# Design review: a nanobody against ribosomal large subunit pseudouridine synthase C

The target is bacterial ribosomal large subunit pseudouridine synthase C.

Target sequence: MLLVAKKRSALRALHEQLRLKTMQKDYLALVRGQWQSHCKAVQAPLLKNILQSGERVVRVSSEGKPSETRFKVEERFAFATLVKASPITGRTHQIRVHTLHAGHPIAFDDRYGDREFDRQLAPTGLKRLFLHAAALRFEHPGTGETLRIEAPMDDQLRHCLKQLRQQAQK

Starting nanobody, numbered sequentially along the chain: EVQLVESGGGLVQPGGSLTLSCAASGFTFSDYLMAWYRQAPGKKRELVAFIKSSGSPNYMDSVKGRFTISRDNAKNSVYLQMNSLRAEDTAVYYCAADYNLRDDESWGQGTLVTVSS

Folding the sequences together gives this model.
Amino acid sequence: MLLVAKKRSALRALHEQLRLKTMQKDYLALVRGQWQSHCKAVQAPLLKNILQSGERVVRVSSEGKPSETRFKVEERFAFATLVKASPITGRTHQIRVHTLHAGHPIAFDDRYGDREFDRQLAPTGLKRLFLHAAALRFEHPGTGETLRIEAPMDDQLRHCLKQLRQQAQK
Amino acid sequence: EVQLVESGGGLVQPGGSLTLSCAASGFTFSDYLMAWYRQAPGKKRELVAFIKSSGSPNYMDSVKGRFTISRDNAKNSVYLQMNSLRAEDTAVYYCAADYNLRDDESWGQGTLVTVSS
């Protein structure tokens, strides 16, 4: 998602919103099982570690930093749920670890996922992490109006959902 | 320059109460998440509680029901009310402000709380 500012003052205001994380980002994630609708937030603290390989590994730990992700069910399927994830904080791997912590790992997550869930999804043609940056909300720097910019899912993600919908209708 | 100054630590008996304060300067306090951490001797620093800019608090299980975090945006201050203190609450307590873009935190110097008979 690309933001373009035509004035230097608007550019500085947008950069400040990004710096303070006042821009709100919405993601769509396909998770294992049936997300419980009363679970509207996960507030578990996150601790980042760097392996000798240089890979980042994140876990829930009291040693970690304050973290919060809000969730809303968008669509349910036979063995999966599409959730809207709205991170309030922006920690490394936050959505992936918070969904795992809630008992609902994301489809095709190579570190935090569930191989059996991925195997069940393979017939849909899904081959990569189902975590899509769907929308950005921010305040217009001149007017204060709330704006929303959306990014469409690619064909692989859309096809996966189409296949899952056909299963749910049967 | 960001400054965080903790105060209110001291010696208290088990079951007692204590209020910690943290005075902040050098940033727009009302926009930031504030947290209390503690570090017991020989242990790693751990999160105790945090409070969002909105004033919404969150607590780790070890202190839930006993501690209350609050903030006063007019005084650029965050507080930790500690009730029903136990020996395991003995630690240096640190105030932190969360600077989200760099995943950076600013820390105070800490205030010592000792819970002992």

All structures and outcomes here are computed predictions, and none has been confirmed by experiment.

## 1. Candidate p.Tyr32Glu

With p.Tyr32Glu in CDR1, predicted binding moves upward from the start. Tyr32 has no steady target contact, and Glu32 only grazes target Lys21, but the pose shifts and binder Leu101 settles against target Pro66. Attraction to the lysine may contribute, though the benefit could also be indirect. This candidate becomes the working design.

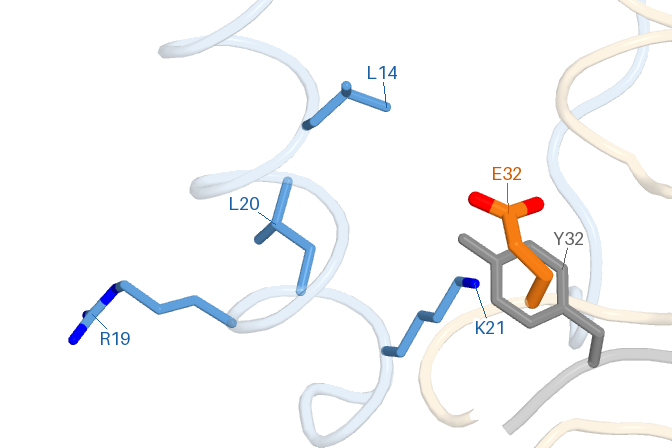
The p.Tyr32Glu replacement, with the old side chain in gray, the new one in orange, and target Leu14, Arg19, Leu20 and Lys21 in blue. These views use one predicted model apiece and draw its polar contacts as dashes; a bond that most other predictions lack is treated as absent in the text.

## 2. Candidate p.Lys52Glu

Introduce p.Lys52Glu in CDR2 and what you get is a steep decline in predicted binding. Lys52 forms a salt bridge with target Glu68 while sitting near the like charge of target Arg70. The glutamate variant yields no reliable pose, so repulsion from Glu68 is only a plausible explanation. The working design keeps Lys52.

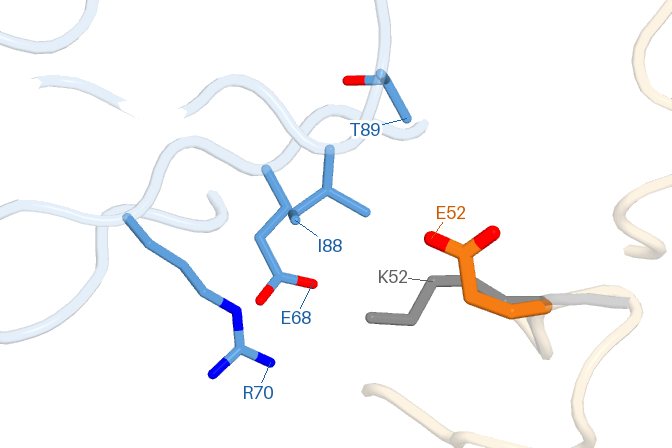
The p.Lys52Glu variant laid onto the working design's pose, beside target Glu68, Arg70, Ile88 and Thr89.

## 3. Candidate p.Lys52Leu

Swapping in p.Lys52Leu is predicted to leave the nanobody a far stronger binder. The salt bridge to target Glu68 disappears, the pose shifts, and Leu52 rests against target Ile88. Hydrophobic packing and relief from repulsion by target Arg70 probably outweigh the lost charge pair. The replacement is carried forward.

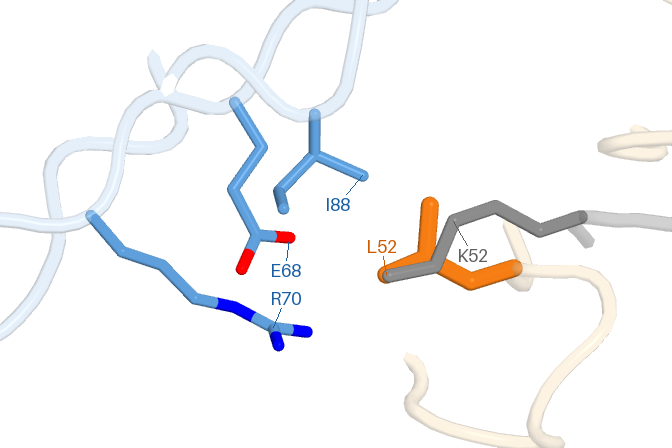
The p.Lys52Leu replacement with target Glu68, Arg70 and Ile88.

## 4. Candidate p.Arg102Gln

The p.Arg102Gln variant's predicted engagement with the target remains about steady. In CDR3, Arg102 merely brushes target Lys65, and Gln102 is similarly peripheral to target Lys21, Lys65 and Arg91. The pose moves and binder Leu101 gains contact with Lys65, without evident benefit. Arg102 stays.

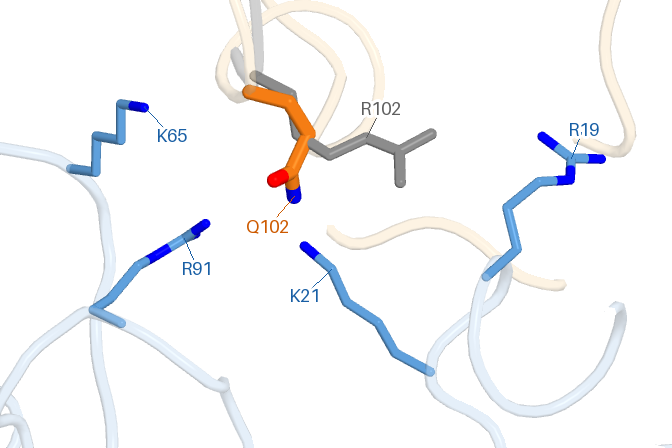
The p.Arg102Gln replacement with target Arg19, Lys21, Lys65 and Arg91.

## 5. Candidate p.Phe50Met

For p.Phe50Met in CDR2, the direction of predicted binding is sharply downward. Both side chains lie against target Pro66. Binder Asn58 loses its hydrogen bond to target Gln43, while binder Leu101 gains contact with target Lys65. A flat aromatic ring likely seats the proline better than flexible methionine and may steady the neighboring contacts. Phe50 stays.

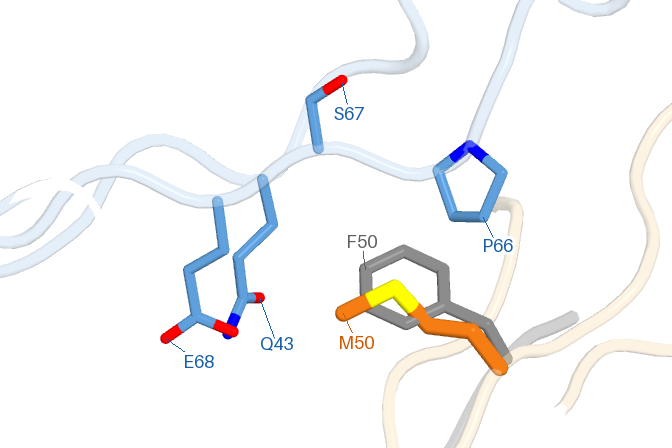
The p.Phe50Met replacement with target Gln43, Pro66, Ser67 and Glu68.

## 6. Candidate p.Leu101Ile

Introduce p.Leu101Ile in CDR3 and you get no real shift in computed binding. Leu101 touches target Pro66 and makes a backbone hydrogen bond to target Lys65. Ile101 lacks that bond but packs against both residues, apparently an even trade. The working design is unchanged.

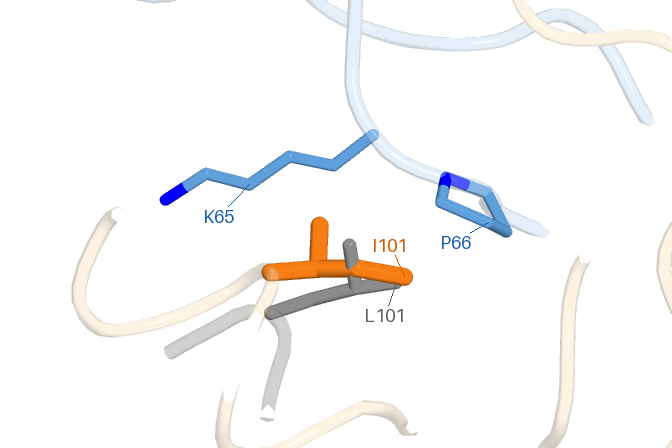
The p.Leu101Ile replacement with target Lys65 and Pro66.

## 7. Candidate p.Leu52Ala

Swapping in p.Leu52Ala is expected to leave a much weaker binder. Leu52 contacts target Ile88, whereas the alanine variant cannot be placed on the target with confidence. A methyl group is probably too short to reach the isoleucine, which suggests that removing charge here is not enough without nonpolar bulk. Leu52 stays.

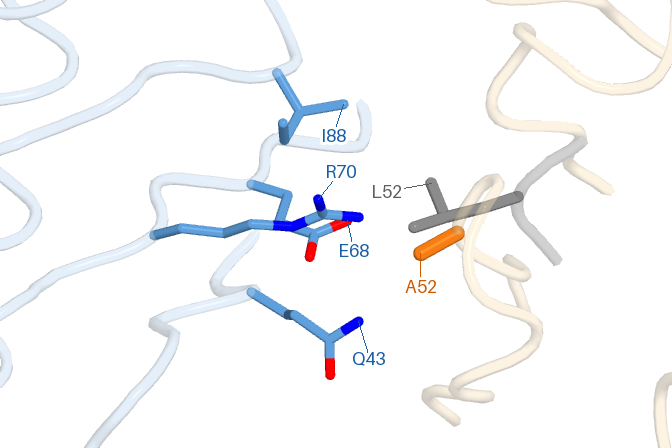
The p.Leu52Ala replacement with target Gln43, Glu68, Arg70 and Ile88.

## 8. Candidate p.Leu101Phe

The p.Leu101Phe variant's modelled engagement holds roughly level. Phe101 preserves leucine's backbone hydrogen bond to target Lys65 and its contact with target Pro66, and adds packing against Lys65. The position seems to tolerate different sizeable hydrophobic side chains without rewarding extra bulk. Leu101 is retained.

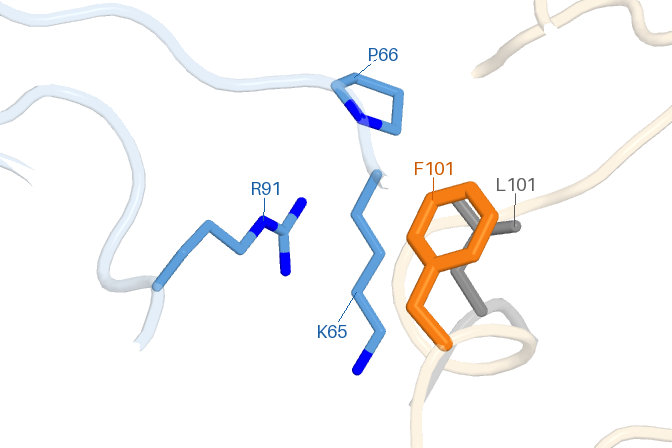
The p.Leu101Phe replacement with target Lys65, Pro66 and Arg91.

## 9. Candidate p.Asp98Phe

With p.Asp98Phe in CDR3, predicted binding heads upward. Asp98's salt bridge to target Arg91 gives way to a ring lying against target Lys65 and Pro66. Binder Asp31 and Glu105 gain salt bridges to target Lys21 and Lys65 respectively, and binder Leu101 reaches target Leu20. Covering the proline and the lysine's hydrocarbon stem, together with these gains, plausibly more than repays the lost bridge. Phe98 joins the working design.

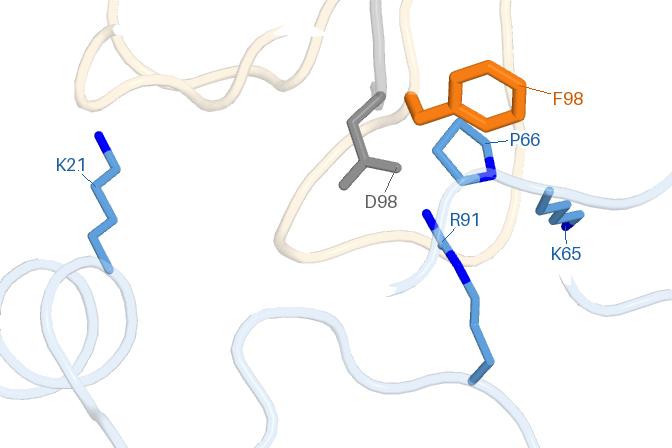
The p.Asp98Phe replacement with target Lys21, Lys65, Pro66 and Arg91.

## 10. Candidate p.Phe98Thr

Introduce p.Phe98Thr and the result is a decline in predicted binding. The smaller Thr98 still meets target Pro66 but no longer covers target Lys65, which also loses its salt bridge with binder Asp103. New hydrogen bonds link binder Asn100 to the backbone of target Gly90, and the backbones of binder Arg102 and Asp103 to Lys65, but apparently fail to compensate. Phe98 stays.

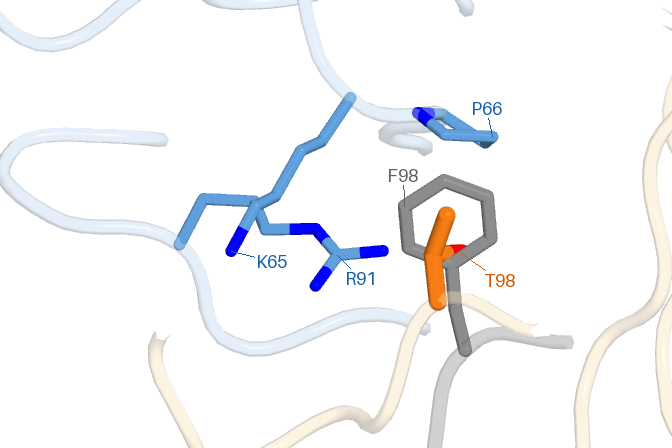
The p.Phe98Thr replacement with target Lys65, Pro66 and Arg91.

## 11. Candidate p.Glu105Trp

Swapping in p.Glu105Trp in CDR3 leaves a far weaker predicted binder. Trp105 leans on target Lys65 but cannot reproduce glutamate's salt bridge with it, and binder Asp31 loses its bridge to target Lys21. Complementary charge appears to matter more than bulk here. Glu105 is kept.

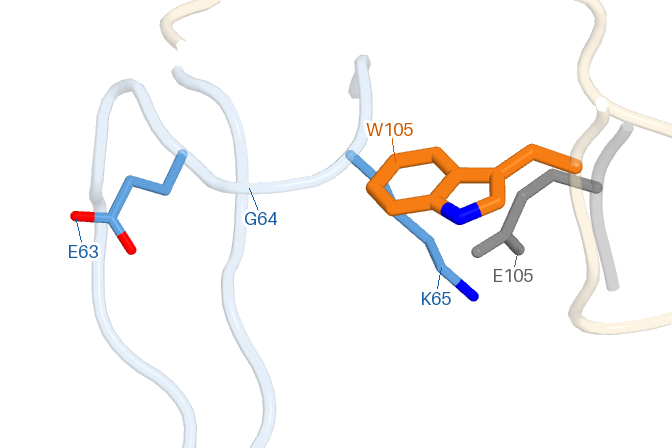
The p.Glu105Trp replacement with target Glu63, Gly64 and Lys65.

## 12. Candidate p.Asn58Ser

The p.Asn58Ser variant's engagement is expected to stay much the same. In CDR2, Asn58 hydrogen-bonds to target Gln43 and Glu68. Ser58 keeps both the bond and the packing with Gln43, so the link to Glu68 looks dispensable. The working design retains Asn58.

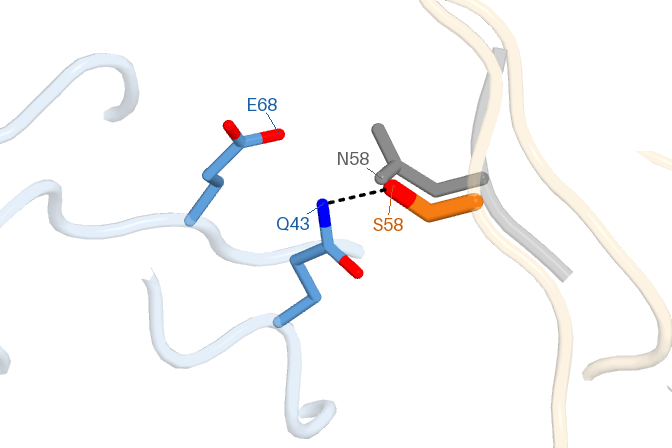
The p.Asn58Ser replacement with target Gln43 and Glu68.

## 13. Candidate p.Asn100Gly

For p.Asn100Gly in CDR3, computed binding points downward. Asn100 only skims target Leu20 and Lys21, and Gly100 skims Lys21 alone. However, binder Asp31 loses its salt bridge to Lys21, and binder Leu101 comes away from Leu20. Glycine may loosen the loop and so disturb nearby contacts. Asn100 stays.

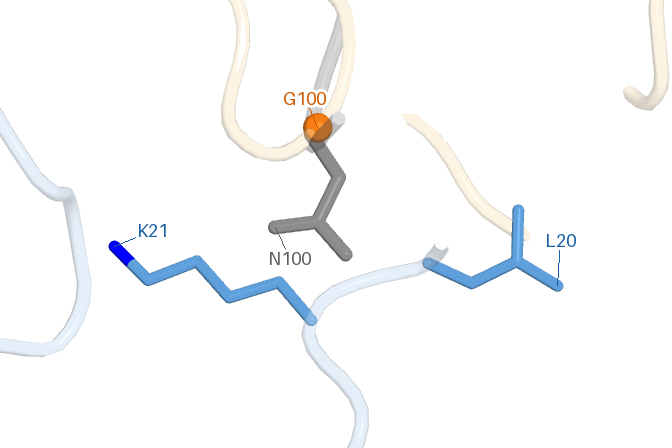
The p.Asn100Gly replacement with target Leu20 and Lys21.

## 14. Candidate p.Leu33Phe

Introduce p.Leu33Phe in CDR1 and you get a large drop in predicted binding. Leu33 sits against target Pro66, whereas Phe33 meets target Thr89. Binder Leu47, Leu52 and Asp31 lose their contacts with target Pro66, Ile88 and Lys21 respectively. Binder Phe50 gains packing with target Gln43, and binder Asp103 a salt bridge with target Arg91, but the larger ring seems to unsettle the hydrophobic core. Leu33 stays.

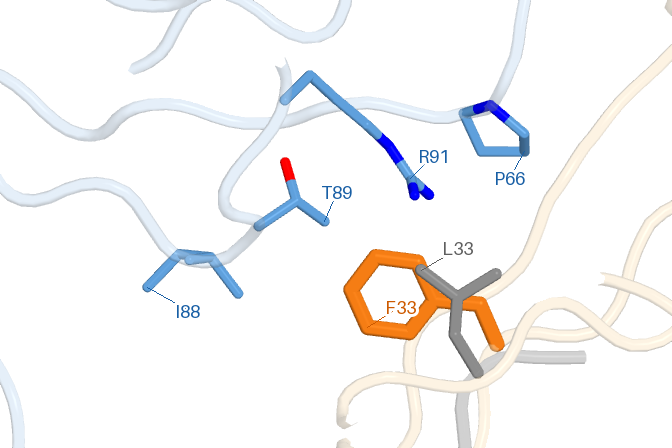
The p.Leu33Phe replacement with target Pro66, Ile88, Thr89 and Arg91.

## 15. Candidate p.Ser56Trp

Swapping in p.Ser56Trp in CDR2 is predicted to leave a weaker binder. Neither side chain does more than graze target Arg70, so local contacts do not explain the result. Farther away, binder Leu101 picks up target Arg19, while binder Asp31 loses its salt bridge to target Lys21, which may contribute. Ser56 is retained.

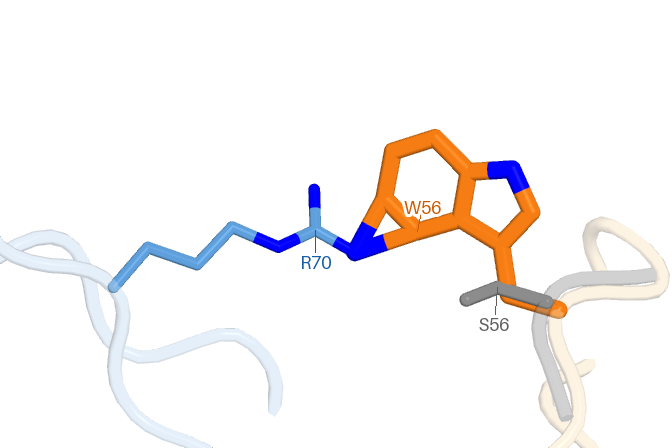
The p.Ser56Trp replacement with target Arg70.

## The final design

The highest-ranked design is candidate 9, carrying p.Tyr32Glu/p.Lys52Leu/p.Asp98Phe. Its predicted binding is far better than that of the start, and its interface is modelled with confidence.

Final sequence: EVQLVESGGGLVQPGGSLTLSCAASGFTFSDELMAWYRQAPGKKRELVAFILSSGSPNYMDSVKGRFTISRDNAKNSVYLQMNSLRAEDTAVYYCAAFYNLRDDESWGQGTLVTVSS

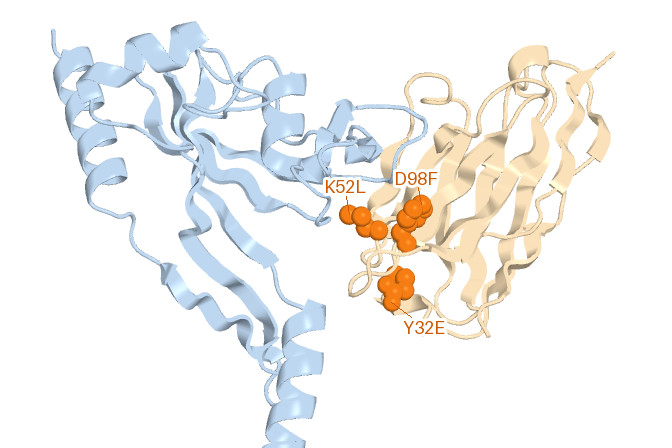
The final complex, with the target in pale blue, the binder in pale orange, and the side chains of p.Tyr32Glu/p.Lys52Leu/p.Asp98Phe as orange spheres.

## What this target wants from a binder

The predictions favor a fitted hydrophobic surface around target Pro66, supplied by binder Leu33, Leu47, Phe50 and Phe98. Aromatic rings suit binder positions 50 and 98, while leucine suits 33 and, facing target Ile88, 52.

Around this core, they favor acidic side chains opposite lysines: binder Asp31 with target Lys21, binder Asp103 with target Lys48 and Lys65, and binder Glu105 with target Lys65. Glutamate is also preferred to tyrosine at binder position 32, despite making no firm contact.

The binder's framework contributes too, though no replacement tests it. Its Tyr37, Lys44, Glu46 and Leu47 meet the target loop from Ser62 to Gly64, and its Leu47 and Met60 cover target Pro45. Elsewhere, the binder tolerates serine at 58, isoleucine or phenylalanine at 101, and glutamine at 102.

On the binder, the predictions argue against charged or very small side chains at 52, methionine at 50, small polar residues at 98, glycine at 100, aromatic bulk at 33 or 56, and trading the acid at 105 for a large ring.